How does a binder grip a surface where greasy side chains lie interspersed with lysines? It has to cover the hydrocarbon without stranding charges away from water or a partner. That is the problem posed by this site on a DUF4440 domain-containing protein from Gammaproteobacteria, and our binder is a nanobody. All structures and binding outcomes here are computed, and none has been tested by experiment.

Target: MKISSNLSLMRKEWCNAFYTLNIEQLDYLEADWFFSTNGIKFMYKKNQLHKLSVLRGQDASAFSQHKRTESNVEVRELGNLAAVSGVAFIVTPQGSKQINFVESWIKINDSWKLQFQSFEGEG

Starting nanobody: EVQLVESGGGLVQPGGSLTLSCAASGFSLRIFDLAWYRQAPGKKRELVAYISFDGYTEYMKSVKGRFTISRDNAKNSVYLQMNSLRAEDTAVYYCAAELVPGVPDYWGQGTLVTVSS

The predicted pose of the binder on its target:
């Protein structure tokens, strides 16, 4: 598997883990300092995993009907760092949403870890 | 099953006030950040007000000082108090529940607010 193929695979694994509430896989794929943000609020790894654990206890299939697709995906890989940007479309039975994203990955011990995600927040 | 249901919309004169409510059923709002969005005809849906699960709030510039978001986890609800309403506040208002800031996981069907003389 090529280095670029590994990043693409890890991105797909992260999405699968998120939408199946696979907390253990998310913990593995995310750097210890992982966070997500909309530019206003930051959610750090510990809080993310805690929230998802509570959700899994309420309904393990909560996101089973959420479908994420991506377009305009651009990857900039330089050494052990990668930036990925694009547009995500999240479709549920209740509707759809378009989200612009930027995410950062770092390779640690030959394994890509997600450092952060930034979503376009609106004011 | 899982729903967010908005209420409280209506017709109001400029300078008036309305309180919007959003109640969740089928899941607990406790761990979610909550938001009100609005969409006027022909415009993009925009974030109006936001309240984190731990109580931090933020507002779009044009409503700050006039609108107040609040949550009541015991009633599994989020509210938007809208004061000093203006014609440009006319829109369909939607509540949303978000585990990740800015990424709505659940979305209501909306309630119409019309501000007109």
């Amino acid at each position: 598997m090529k280095i670029s193929s590994n990043l693409s695979l890890m991105r797909k694994e992260w999405c699968n883990a998120f939408y199946t509430l696979n907390i253990e896989q998310l913990d593995y794929l995310e750097a210890d300092w992982f966070f997500s943000t909309n530019g206003i609020k930051f959610m750090y790894k510990k809080n993310q995993l805690h929230k998802l654990s509570v959700l899994r206890g309420q309904d393990a299939s909560a996101f089973s009907q959420h479908k994420r697709t991506e377009s305009n995906v651009e990857v900039r890989e330089l050494g052990n760092l990668a930036a990925v940007s694009g547009v995500a479309f999240i479709v549920t039975p209740q509707g759809s949403k378009q989200i612009n994203f930027v995410e950062s990955w770092i390779k640690i011990n030959d394994s890509w870890k997600l450092q952060f995600q930034s979503f376009e927040g609106e004011g | 099953e899982v729903q967010l249901v908005e209420s409280g919309g209506g017709l109001v004169q400029p300078g008036g006030s309305l309180t919007l409510s959003c109640a969740a059923s089928g899941f607990s709002l406790r761990i979610f950040d909550l938001a009100w969005y609005r969409q006027a005809p022909g415009k993009k849906r925009e974030l109006v007000a936001y309240i984190s699960f731990d109580g931090y709030t933020e507002y779009m510039k044009s409503v700050k000082g006039r609108f107040t978001i609040s949550r009541d986890n015991a009633k599994n609800s989020v509210y938007l108090q809208m004061n000093s309403l203006r014609a440009e506040d006319t829109a369909v208002y939607y509540c949303a529940a978000e585990l990740v800031p800015g990424v709505p996981d659940y979305w209501g069907q909306g309630t119409l607010v019309t501000v007109s003389s």

Numbering is sequential along each chain, not an antibody scheme. In the binder's first loop, CDR1, I31 rests on target V54 and L55, while D33 forms a salt bridge with target K51. CDR2 lies against target I40, K41 and K51, and CDR3 spreads over target F18, M43, F63, I99 and F119. We compare each candidate with the parent, the best design so far.

The verdict on F53→W/G102→Y/V103→Q is essentially unchanged predicted binding. Binder W53 adds contact with target N47, and Y102 settles against target N38. Binder Q103 gives up target F119 but makes a backbone hydrogen bond with target K97. Gains and losses may cancel, and the parent stays.

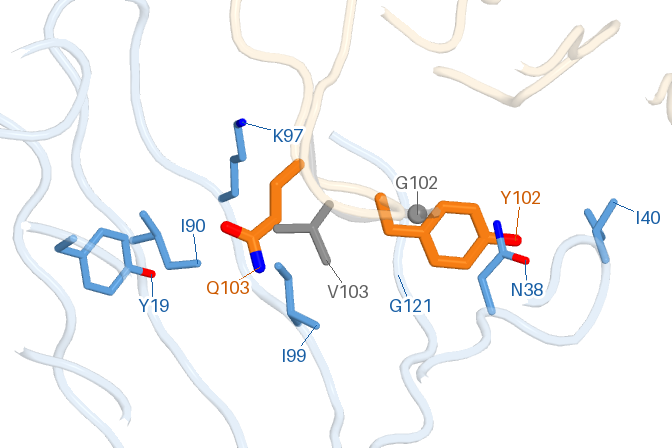
V103→Q and G102→Y near target N38, K97 and I99, with old side chains gray, new ones orange and target residues blue. The close-ups each come from a single predicted structure, whose polar contacts are dashed; the description keeps to bonds found in a majority of the models.

The V103→I variant is predicted to engage the target about as strongly as the parent. In CDR3, isoleucine keeps valine's contacts with target I99 and F119 and also reaches I90. The extra hydrocarbon brings no clear benefit, so valine remains.

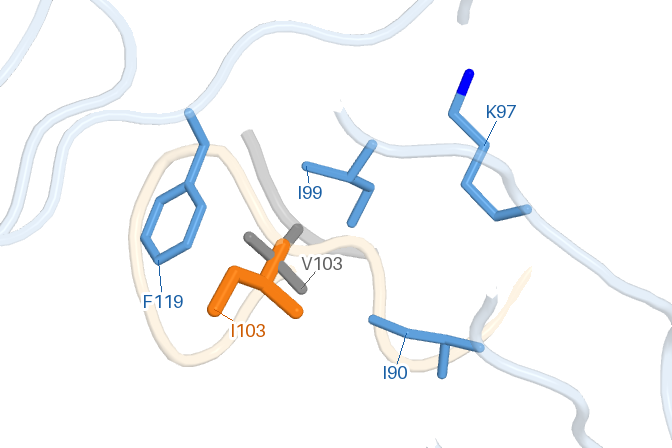
V103→I among target I90, K97, I99 and F119.

With L34→M/V103→A introduced, predicted affinity falls. The binder cannot be placed reliably, so its new contacts are unknown. Alanine may be too short to cover target I99 and F119, but the mutation at binder L34, which has no stable target contact, could also disturb the nanobody itself.

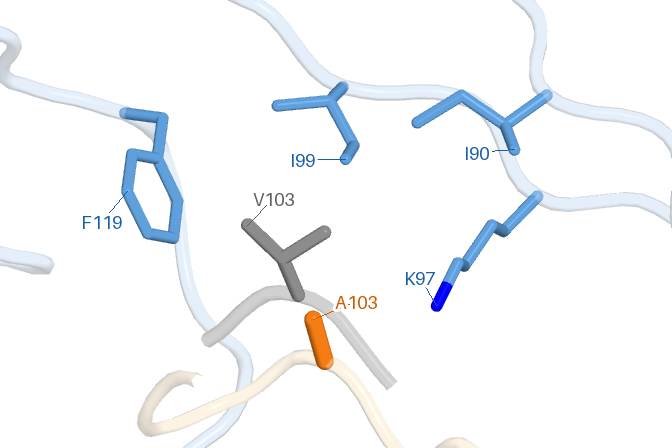
V103→A with target I90, K97, I99 and F119.

For S28→Q, the prediction is little change in binding. This CDR1 serine has no consistent partner, and the longer glutamine only grazes target Q58. The mutation is not kept.

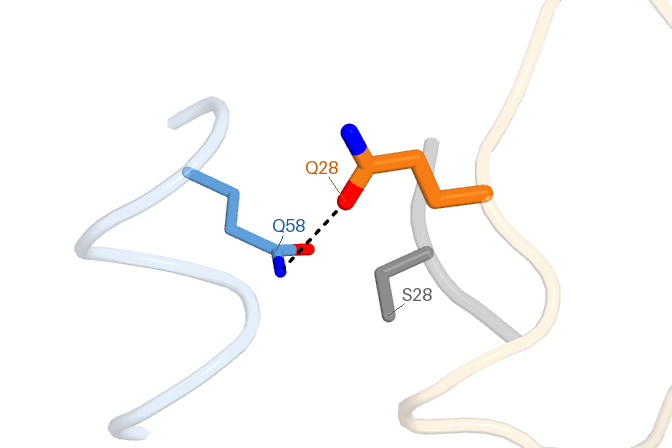
S28→Q beside target Q58.

The S52→K variant is expected to bind less strongly than the parent. The CDR2 serine just brushes target K41. A long cation there may crowd and repel that lysine, although no dependable model of the complex confirms it.

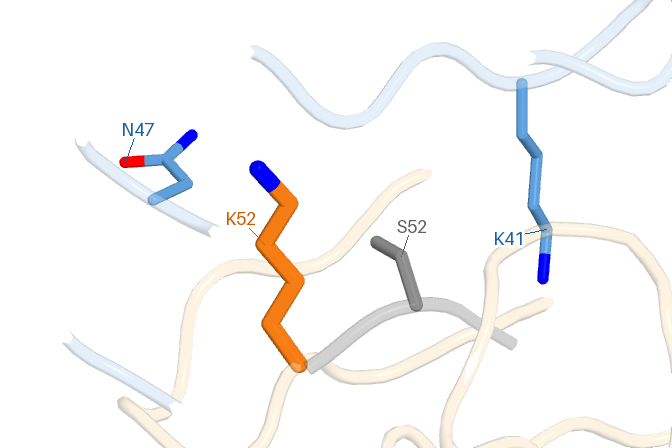
S52→K near target K41 and N47.

With L99→F/D105→N in CDR3, computed affinity drops. In the parent, L99 lies against target K51, L55 and F63, while D105 contacts target F63 and H66. The new binding geometry is uncertain. A rigid ring may fit poorly in leucine's place, but we cannot separate the two mutations.

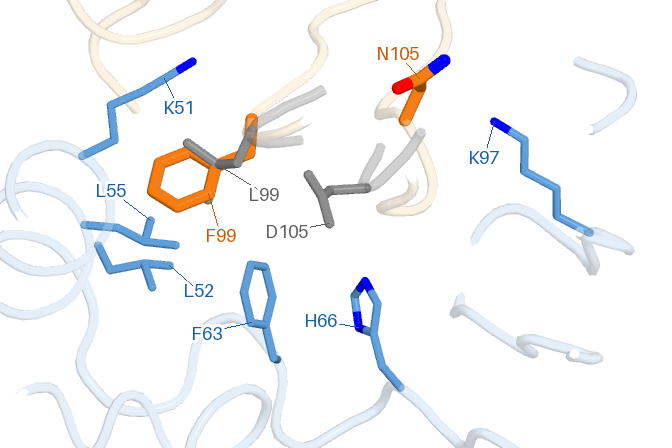
L99→F and D105→N with target K51, L55, F63 and H66.

The verdict on F53→Y/V103→L is improved predicted binding. Both positions keep their partners: target K51 for Y53, and target I99 and F119 for L103. The binder shifts, however, so that its E58 and D105 form salt bridges with target K41 and K97, respectively, while some packing is lost. Better charge pairing may explain the gain. Both mutations pass into the new parent.

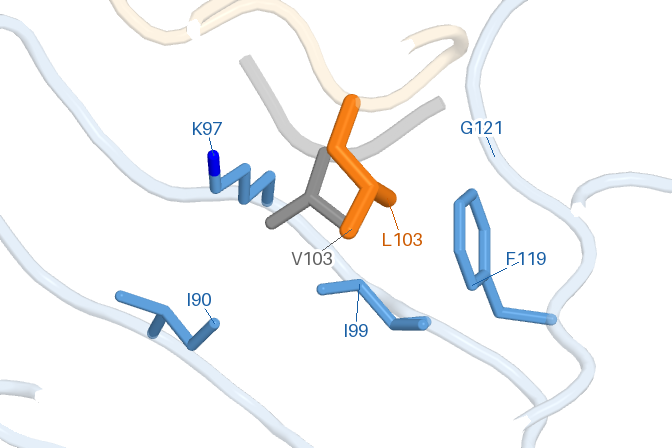
V103→L among target I90, K97, I99 and F119.

The S28→Y/V100→W/G102→S variant is predicted to engage the target far less strongly than this parent. No trustworthy arrangement of the complex emerges. The parent's V100 sits against target M43 and F119, where tryptophan may be too bulky, though losing the flexible glycine from CDR3 could also matter.

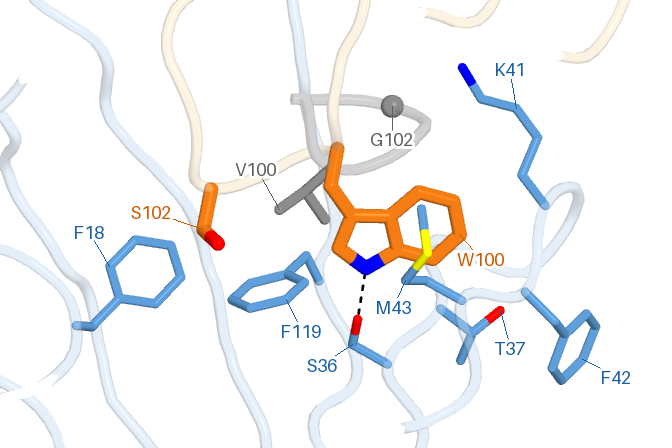
V100→W and G102→S near target F18, M43 and F119.

With F32→Y introduced, modeled affinity rises. Neither ring makes lasting contact with the target, so the hydroxyl presumably acts indirectly, perhaps by adjusting the loops. Binder Y53 now reaches target N47, and binder E98 replaces E58 as the salt-bridge partner of target K41. We carry Y32 forward.

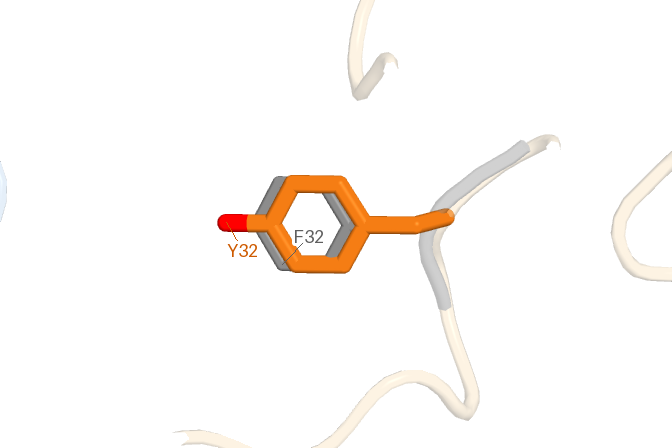
F32→Y, with no target residue close enough to be drawn.

For E58→K, the prediction is stronger binding. By now this CDR2 glutamate has no regular partner, and lysine only skims target I40, so the contacts do not explain the gain. This candidate becomes the parent.

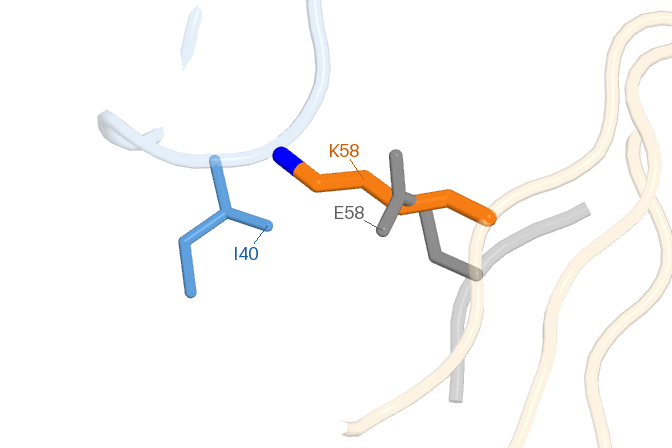
E58→K beside target I40.

The Y56→W variant is expected to bind far more weakly than the parent. Unlike the CDR2 tyrosine, tryptophan presses against target K41, but binder framework residues Y37 and L47 lose their hold on that lysine. Binder Y53 also loses its hydrogen bond to target H50. One new contact can apparently displace more valuable ones.

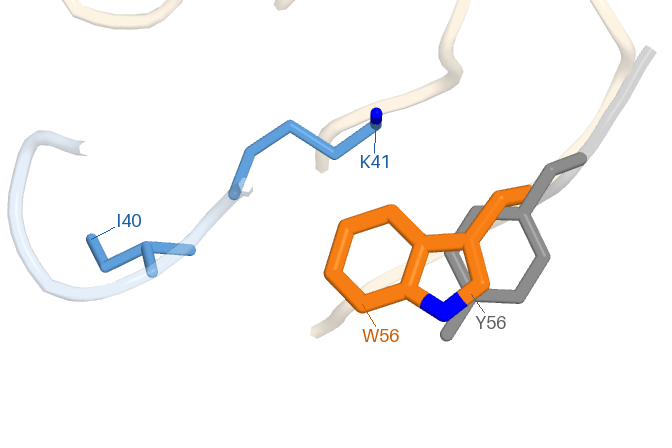
Y56→W near target I40 and K41.

With P101→V in CDR3, predicted affinity falls. Proline rests on target K41 and M43; in a shifted complex, valine leaves M43 and adds target S36, T37, N38 and F119. Binder Y37 and L47 again lose target K41. Proline's restraint on the backbone may be worth more than valine's wider contact.

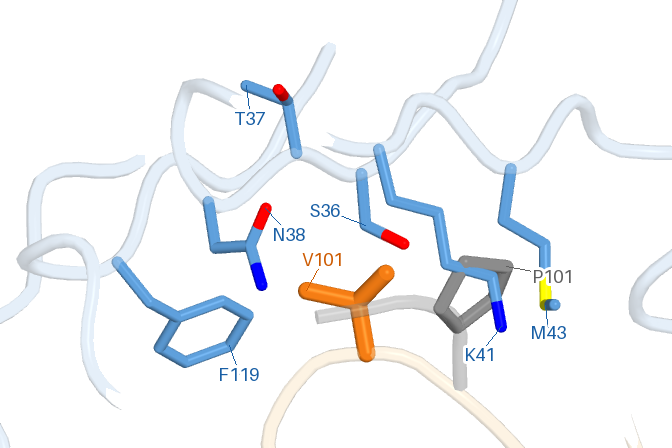
P101→V near target S36, T37, K41 and M43, with the old binder laid onto the new pose.

The verdict on S28→T is about the same predicted binding. Threonine, like serine, only brushes target Q58, so its added methyl seems to have little to do. Serine stays.

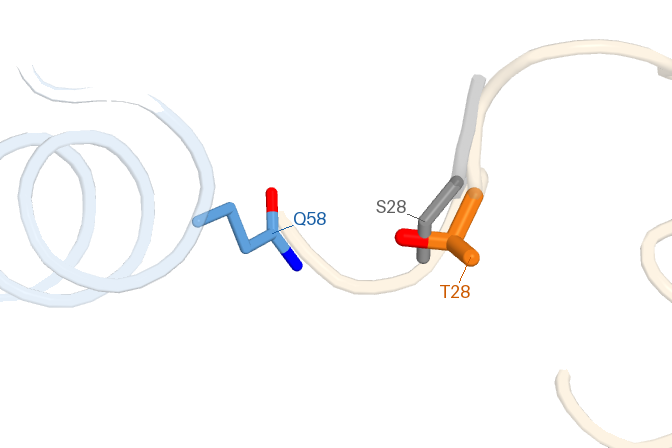
S28→T beside target Q58.

The I31→Q/V100→M variant is computed to engage the target far less strongly than the parent. Binder Q31 makes a backbone hydrogen bond with target K51 but loses isoleucine's packing against K51 and L55. Binder M100 trades target M43 and F119 for F18, F34 and Q48 as the complex rearranges. Both sites may prefer compact, branched hydrocarbons, though either mutation could account for the loss.

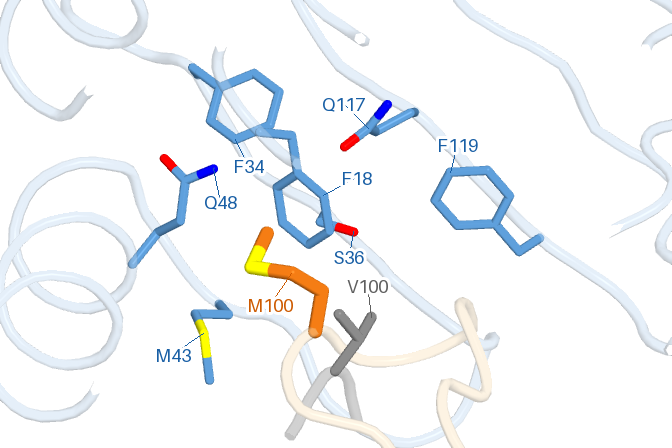
V100→M among target F18, F34, M43, Q48 and F119.

With Y53→I/G102→F/Y106→T introduced, modeled affinity declines. Binder F102 finds a hydrophobic cluster of target W14, F18, I90 and F119 as the binder moves. However, I53 lacks tyrosine's hydrogen bonds to target N47 and H50, and T106 no longer reaches target Q94. The new burial seems not to repay the accompanying losses.

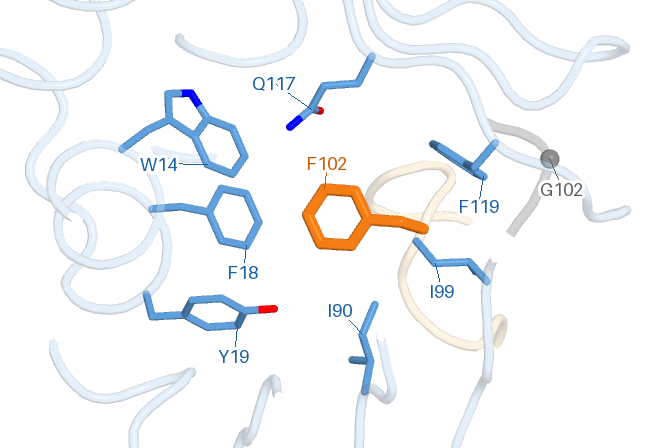
G102→F near target W14, F18, I90 and F119, with the old binder laid onto the new pose.

For D33→G, the prediction is greatly reduced binding. Glycine removes the CDR1 carboxylate that pairs with target K51, and the binder no longer has a well-defined position. Because this mutation stands alone, it argues strongly for that salt bridge, although a looser backbone may contribute.

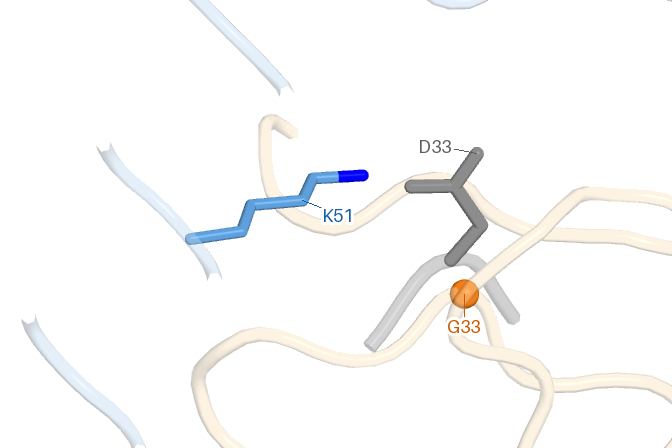
D33→G beside target K51.

The S28→N variant is expected to bind about as strongly as the parent. Asparagine makes the same glancing contact with target Q58 as serine, as suits a position on the rim. The parent is retained.

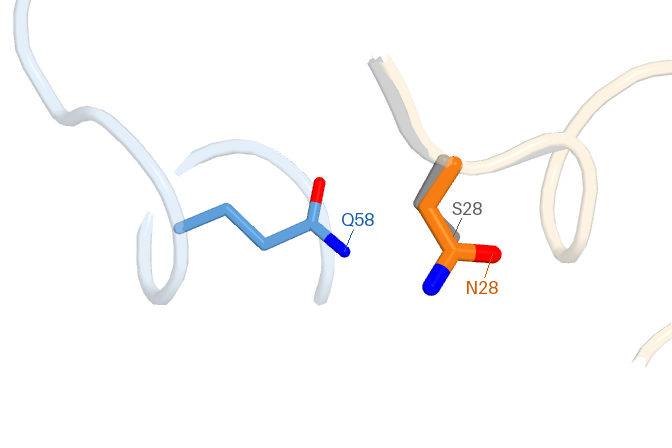
S28→N beside target Q58.

With R30→I/L99→P/D105→N introduced, predicted affinity falls sharply. Binder I30 remains peripheral. P99 keeps a backbone hydrogen bond to target K51 but loses leucine's packing against K51 and F63. Binder N105 gives up the salt bridge to target K97 and lies against target E122. The whole binder shifts, perhaps because proline reshapes CDR3.

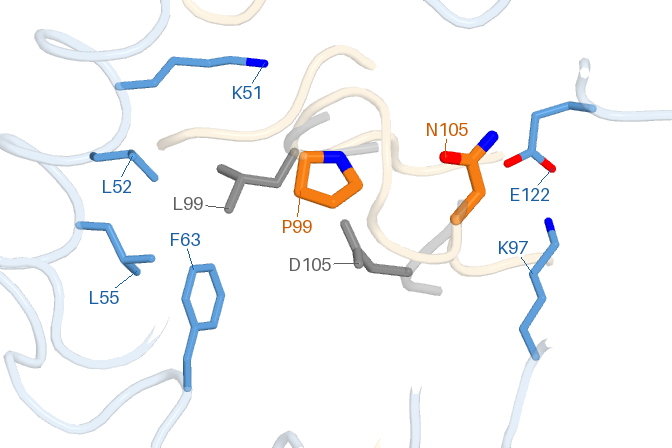
L99→P and D105→N with target K51, F63, K97 and E122.

The verdict on R30→I/E98→Q/D105→Y is improved predicted binding. Binder E98 and D105 surrender their salt bridges to target K41 and K97. In their place, Q98 and Y105 both hydrogen-bond to target N38, Q98 also bonds to the backbone of target G123, and Y105 lies against target E122. Binder I30 has no steady partner. Removing two negative charges may let the repositioned CDR3 approach the target's acidic tail, but no single mutation can take the credit. All three are kept.

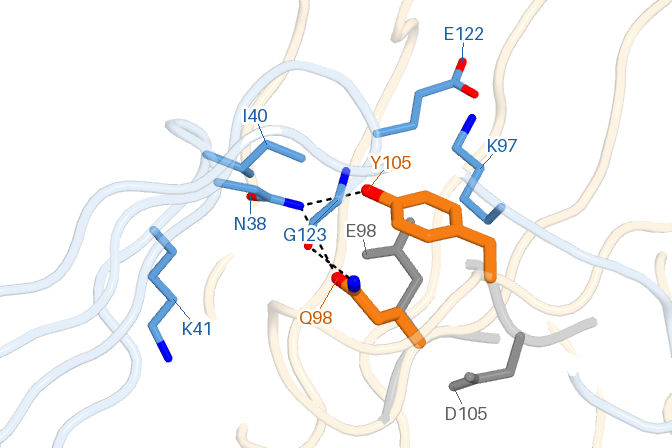
E98→Q and D105→Y with target N38, K41, K97, E122 and G123.

This candidate is the best overall, and it is predicted to bind far better than the starting nanobody. It carries R30→I/F32→Y/F53→Y/E58→K/E98→Q/V103→L/D105→Y, and its interface is modeled with confidence.

Final nanobody: EVQLVESGGGLVQPGGSLTLSCAASGFSLIIYDLAWYRQAPGKKRELVAYISYDGYTKYMKSVKGRFTISRDNAKNSVYLQMNSLRAEDTAVYYCAAQLVPGLPYYWGQGTLVTVSS

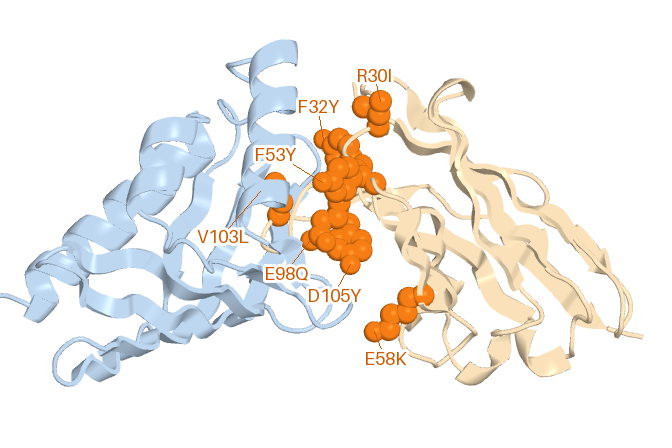
The whole final complex, with the target pale blue, the binder pale orange and side chains that differ from the start as orange spheres.

What, then, does this target want? Around target K51, the predictions favor a carboxylate at binder position 33, flanked by the aliphatic I31 and L99. Tyrosine suits binder position 53, where it both covers that lysine and hydrogen-bonds to target N47. Target K41 receives similar treatment in the final model: binder D54 supplies the opposite charge, while Y50, S52 and Y56 pack around it.

In CDR3, the predictions favor moderately sized hydrophobic residues, with V100 on target F18, P101 on target M43 and F119, and L103 on target F18 and F63. Beside them, neutral hydrogen-bonding side chains at binder positions 98 and 105, favored as part of a combination, meet target N38 and the tail. Binder Y32 and K58 each help for less evident reasons, although K58 ultimately hydrogen-bonds to the backbone of target I40. Polar substitutions at binder position 28 make little difference.

The predictions disfavor removing the binder's D33, or placing lysine at 52, tryptophan at 56 or valine at 101. Every candidate that replaces binder I31, L99 or V100 also fares worse, though always with other mutations present. Judge each added contact by what it displaces elsewhere in the interface.